# Side-chain substitutions in a minibinder against an Acinetobacter serine hydrolase

The target was a serine hydrolase family protein from Acinetobacter.

Target sequence: MSIHPKTVFIVHGENSSPEDHWFSWLAQQVKAMHGIAKLVFLPDADIPEFDLWQQALDMQISNLNEHSIVIAHSLGCLAVAHYLSQHLNHQKMEALICVAGFKSVTPHKPELNSFIQQVTLQSRVLHRQIAHRIVLFSNNDPVVPPPLALQFGHFMNAQLLEVKQAGHFTQQDGFSEFAFLQQILQPLMLSV

Starting binder: MKLIKKYKASAPLSDEEKDEILDKLVEEAVKILADGKDLSNLWIVDEKDEDGNIYEVNLYELED

All structures and binding effects described here were computed, and none was measured.

## Trial 1: V30->Y

Binder V30, in helix 1, rested against target P107. With tyrosine there, computed binding went up, and this design became the template for further substitutions. Y30 kept the proline contact, reached target L148 and hydrogen-bonded to the backbone of target V105. Its ring probably covered nonpolar surface beyond valine's reach while bringing a hydroxyl to the loop.

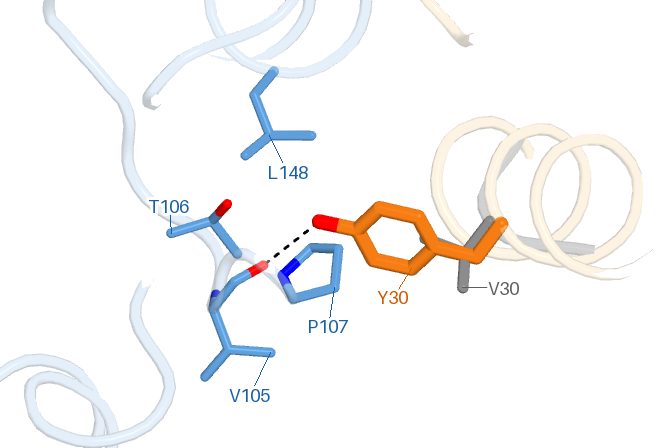
V30->Y, with the old side chain gray, the new one orange, and target V105, T106, P107 and L148 blue. Here and below, any dashes link polar atoms that lie close in one sampled model; some don't hold up in repeat predictions, and the text doesn't count them.

## Trial 2: K18->R, Y30->R, W43->L

In binder helix 1, K18 hydrogen-bonded to the backbone of target H154, and Y30 lay against the target's P107 loop. W43, in strand 2, covered target F137, L150 and E162. Computed binding fell sharply, and the template stayed. The variant could not be placed reliably, so contacts offered no explanation, though removing both aromatic rings may have cost packing.

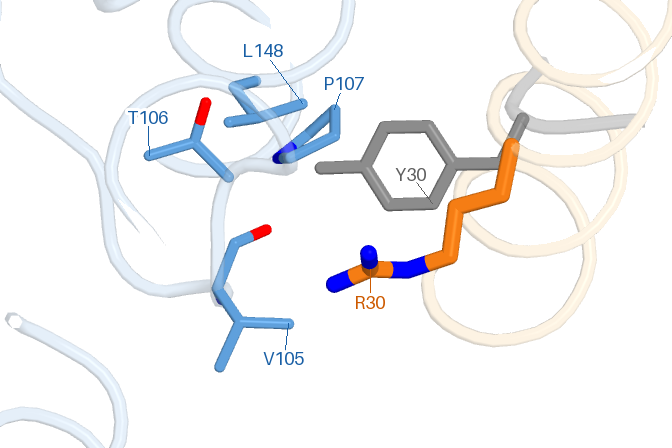
Y30->R overlaid on the template's pose, near target V105, T106, P107 and L148.

## Trial 3: Y30->S

Serine replaced the binder tyrosine that touched target V105, P107 and L148. By the model, this variant was less likely to bind, and it was dropped. S30 made no lasting contact, suggesting that a hydroxyl was of little use on so short a side chain.

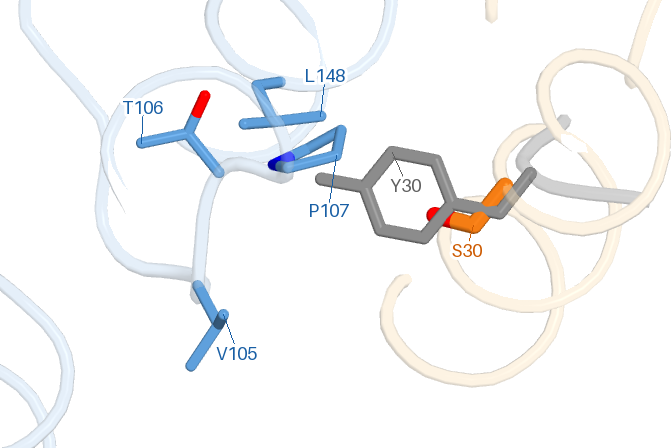
Y30->S beside target V105, T106, P107 and L148.

## Trial 4: I44->V, V45->I, K48->R

All three positions lay in binder strand 2. I44 touched target P147 and H154, its backbone hydrogen-bonding to the latter; V45 grazed that histidine, and K48 had no stable partner in the template. Computed binding went far down, and nothing was kept. No dependable complex emerged. Shortening I44 may have loosened the packing, but these conservative substitutions were not tested separately.

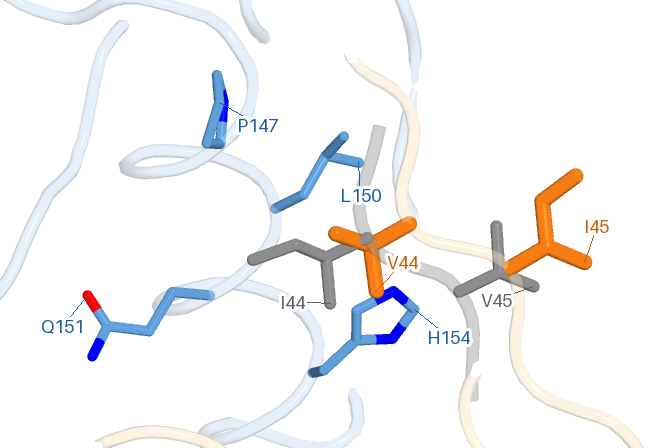
I44->V and V45->I overlaid on the template's pose, with target P147, L150, Q151 and H154.

## Trial 5: W43->R

Binder W43 lay across target F137, L150 and E162. Arginine left computed binding essentially unchanged, so the template kept tryptophan. R43 packed against target P146 and L150 and formed a salt bridge with E162, while binder D46 lost its hydrogen bond to target H154. The charge pair and arginine's long aliphatic stem apparently compensated for the missing ring.

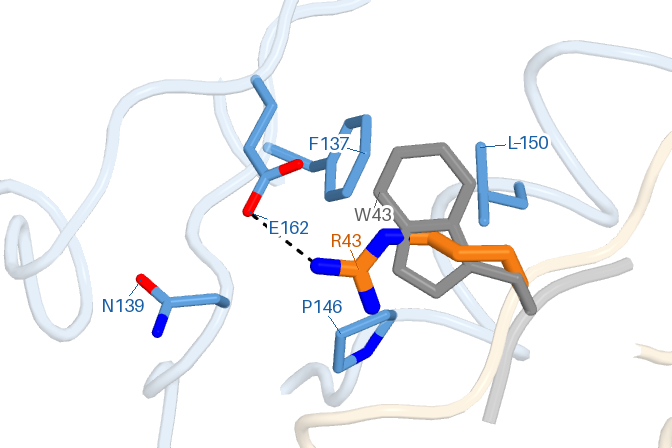
W43->R among target F137, N139, P146, L150 and E162.

## Trial 6: D23->L, Y30->N, L42->K

Binder D23, in helix 1, made a salt bridge with target K103 and a hydrogen bond to Q151. Y30 met the target's P107 loop, and L42, in strand 2, met target P147. The model rated the variant much less likely to bind, and it was discarded.

In a shifted pose, N30 still reached target V105 and P107, but L23 only brushed target Q151 and K42 had no steady partner. Putting leucine among polar groups and lysine at a nonpolar contact could both have hurt.

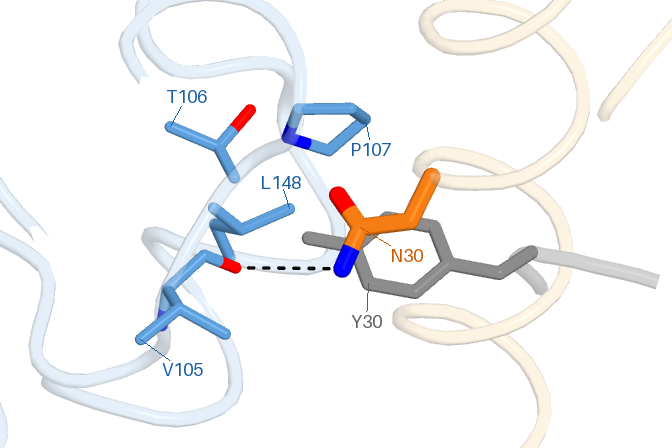
Y30->N with target V105, T106, P107 and L148.

## Trial 7: D15->E, D19->T, Y30->V

Along binder helix 1, D15 skimmed target S123 and H127, D19 leaned on target F155, and Y30 engaged target V105, P107 and L148. Computed binding dropped steeply, leaving the template in place.

E15 hydrogen-bonded to target S123 and touched R124, which also paired with binder E16. T19 retained target F155, while V30 kept only target P107. Undoing the tyrosine likely contributed, but the contacts did not explain so large a fall.

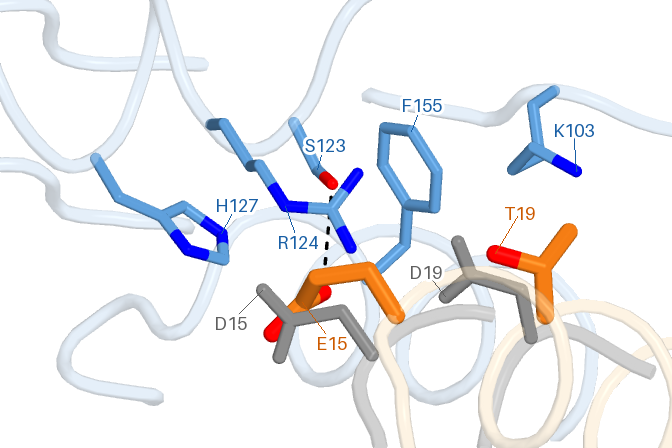
D15->E and D19->T near target K103, S123, R124, H127 and F155.

## Trial 8: D46->E

Binder D46, in strand 2, packed against target H154 and hydrogen-bonded to it. Lengthening it to glutamate sent computed binding down, and the template was unchanged. E46 kept the hydrogen bond and reached target L150, but the binder moved: K18 and L22 lost contacts with target H154, and D19 left target F155. In this template, the extra methylene seemed to come at the expense of helix 1.

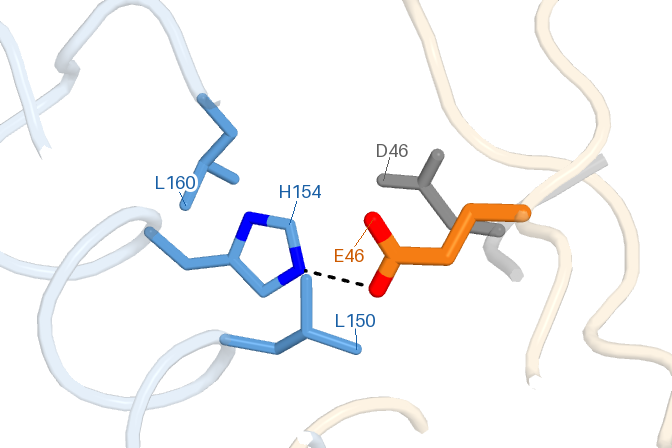
D46->E with target L150, H154 and L160, the old binder superimposed on the new pose.

## Trial 9: L22->H, V45->P, D46->E

Binder L22, in helix 1, nestled among target Q151, H154 and F155. V45 lightly touched the same histidine, and D46 hydrogen-bonded to it. This combination was far less likely to bind, by the model, and was set aside. Its placement was uncertain. Proline may have disrupted strand 2 by removing a backbone NH, and a polar ring may have fitted leucine's site poorly.

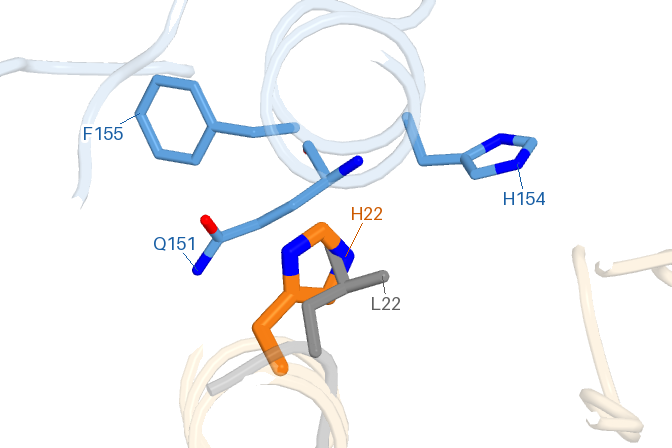
L22->H overlaid on the template's pose, beside target Q151, H154 and F155.

## Trial 10: D15->E, L42->F, W43->K

Binder D15 sat at the fringe of target S123 and H127, L42 contacted target P147, and W43 spanned target F137, L150 and E162. A large drop in computed binding ruled the variant out. The pose moved, leaving E15 and F42 with only glancing contacts and K43 with nothing stable, while binder I44 slid from target P147 to L150. Weaker packing along strand 2 was a plausible cause.

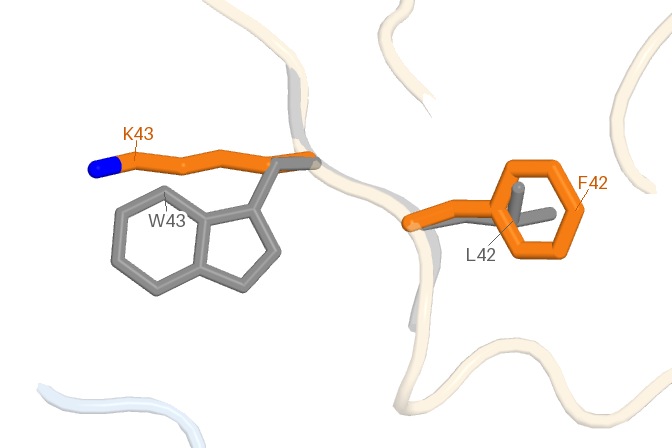
W43->K and L42->F, with the old binder superimposed on the new pose.

## Trial 11: L42->E

Glutamate replaced binder L42, which lay against target P147. Computed binding went down heavily, so leucine stayed. E42 found no steady partner, and the hydrogen bonds from binder Y30 to target V105 and from binder D46 to target H154 disappeared. A carboxylate is costly to strip of water beside a proline ring, and the wider losses suggested that leucine helped seat the whole binder.

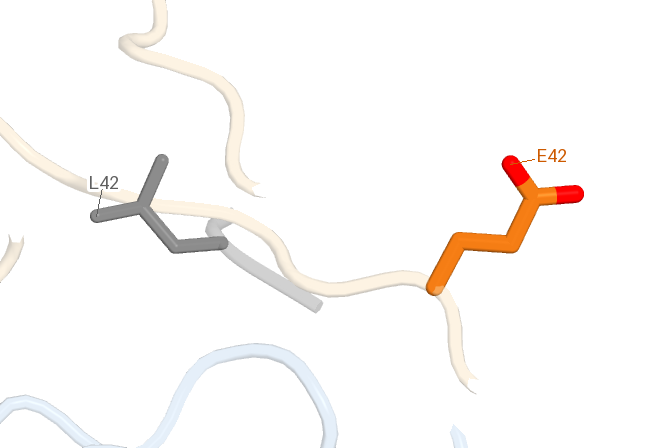
L42->E, with the old binder superimposed on the new pose.

## Trial 12: L33->E, W43->R, D46->E

In the template, L33 of helix 1 touched target P107, W43 covered target F137, L150 and E162, and D46 bonded to target H154. Computed binding rose, and all three substitutions entered the new template.

E33 hydrogen-bonded to target H108, R43 paired with target E162 while packing against P146 and L150, and E46 held target H154. Binder Y30 moved its hydrogen bond from target V105 to T106, D15 gained one to target S123, and D23 lost its salt bridge with target K103. Alone, W43->R had been neutral and D46->E unfavorable, so the gain could have come from E33 or from the combination.

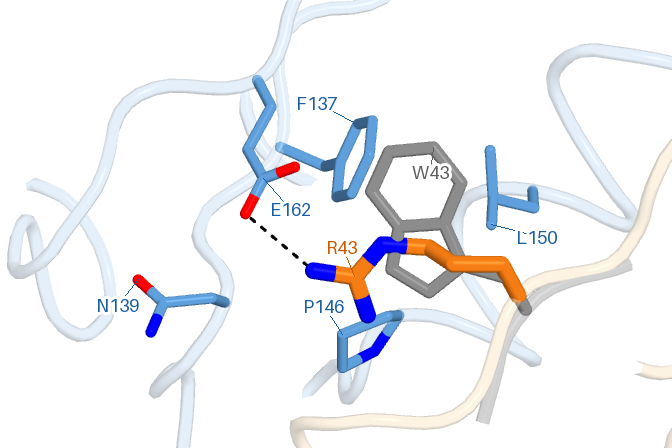
W43->R with target F137, N139, P146, L150 and E162.

## Trial 13: D15->Y, L22->Y, Y30->L

Binder D15 now bonded to target S123, L22 sat among target Q151, H154 and F155, and Y30 engaged target T106 and P107. The model found this variant much less likely to bind, and the template stood.

Y15 reached target S123, H154 and F155, Y22 traded target F155 for L150, and L30 touched target P107 and L148 without a hydrogen bond. Binder K18 lost its bonds to target H154 and N157, and D19 its salt bridge with target K103. The added packing perhaps failed to repay these polar losses.

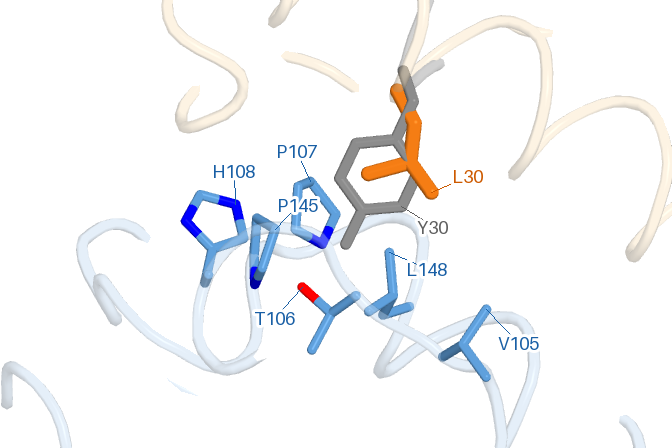
Y30->L near target V105, T106, P107, H108, P145 and L148.

## Trial 14: V26->Q, E33->K, L39->N

In binder helix 1, V26 touched target Q151 and E33 bonded to target H108, while L39, in a loop, rested on target P145. Computed binding plunged, and none of the substitutions was retained. With no reliable pose, the cause remained open: both nonpolar contacts had turned polar, and a charge had been reversed.

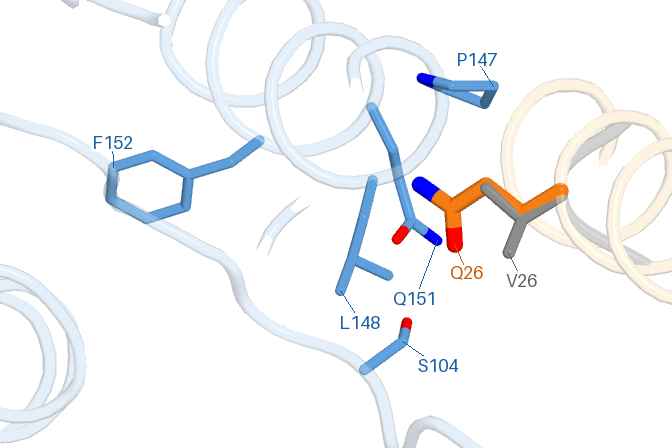
V26->Q overlaid on the template's pose, with target S104, P147, L148, Q151 and F152.

## Trial 15: D23->S, A29->G, E46->D

Binder D23 hydrogen-bonded to target Q151, A29 in helix 1 abutted target P147, and E46 bonded to target H154. Shortening all three made binding far less likely, by the model, and the template was kept. No trustworthy arrangement was predicted. Glycine may have weakened the helix, and the shorter polar groups may have missed their partners.

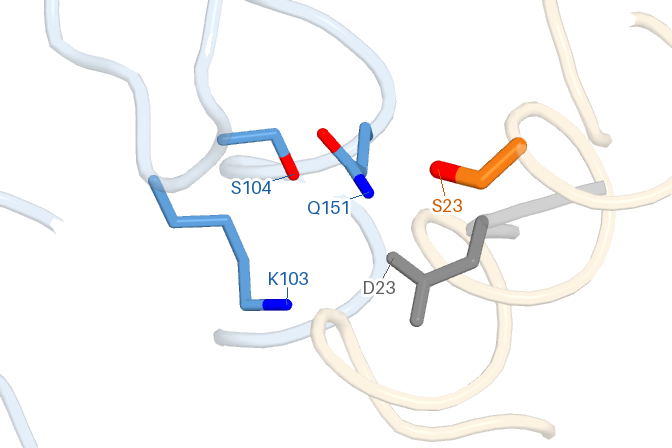
D23->S overlaid on the template's pose, near target K103, S104 and Q151.

## Trial 16: Y30->E, E33->K, R43->K

Binder Y30 and E33 held the target loop from T106 to H108, and R43 met target P146, L150 and E162. Computed binding went down markedly, and the variant was dropped. Neither E30 nor K33 made lasting contact, and K43 merely grazed target L150. Release of the loop probably contributed, and a positive charge at binder position 43 was not enough here to preserve the salt bridge.

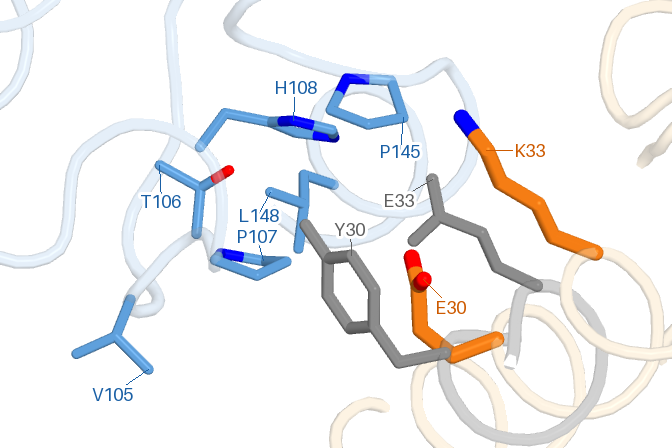
Y30->E and E33->K beside target V105, T106, P107, H108, P145 and L148.

## Trial 17: L22->M, E33->M, I44->M

Binder L22 contacted target Q151, H154 and F155, E33 bonded to target H108, and I44 lay against target P147 and H154. With methionine at each, computed binding declined, and the template remained.

M22 kept only target H154, and M33 just brushed target P107. M44 packed against target P147 and Q151, retaining the backbone bond to H154. Flexible methionine may have fitted less snugly than the branched residues, and it did not replace glutamate's hydrogen bond.

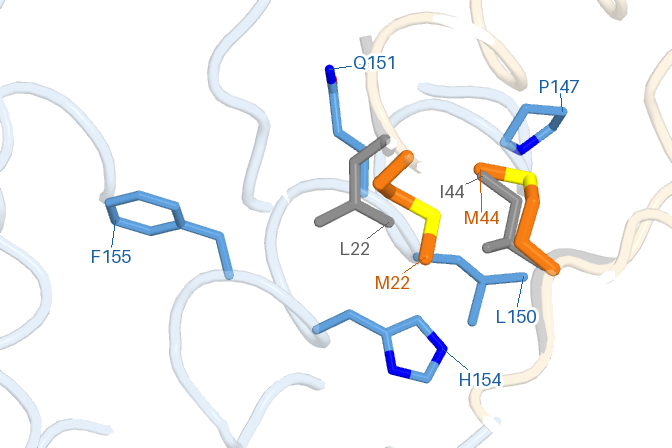
I44->M and L22->M among target P147, L150, Q151, H154 and F155.

## The design with V30->Y, L33->E, W43->R and D46->E

The best design was the template from trial 12. By the model, it was far more likely to bind than the starting binder, and its interface was predicted with confidence.

Final binder: MKLIKKYKASAPLSDEEKDEILDKLVEEAYKIEADGKDLSNLRIVEEKDEDGNIYEVNLYELED

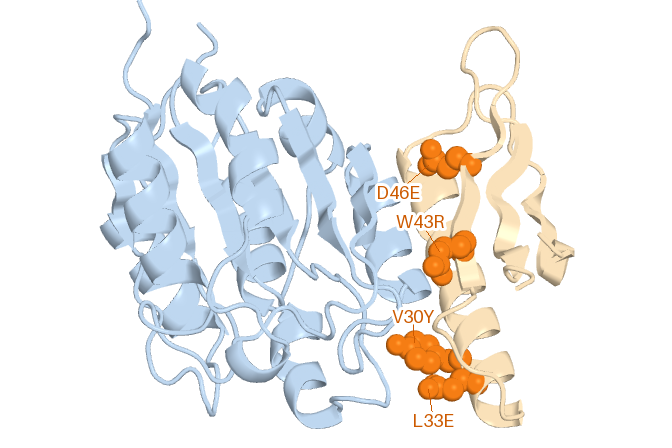
The final complex, with the target pale blue, the binder pale orange and the side chains that differ from the start as orange spheres.

## What the predictions favored for this target

The predictions favored a nonpolar center against the target stretch from P145 to F155, supplied by binder L22, V26, A29, L39, L42 and I44. Every variant that altered this set fared worse, whether with polar, larger or smaller side chains, although only L42->E was tested alone.

At the target's T106 to H108 loop, they favored tyrosine at binder position 30, where it combined packing with a hydrogen bond and outperformed valine and serine. Glutamate at binder position 33, facing target H108, was favored together with R43 and E46. Position 43 accepted either tryptophan or arginine beside target L150 and E162, whereas the preferred acid at position 46, facing target H154, may have depended on the other substitutions. Binder D15, K18, D19 and D23 completed the polar rim, reaching target S123, H154 and N157, K103, and Q151, respectively.

The clearest things to avoid were an acid at binder position 42 and a small side chain at position 30. Combined substitutions also argued, less directly, against lysine at positions 33, 42 and 43, rings at position 22, proline in strand 2 and glycine in helix 1.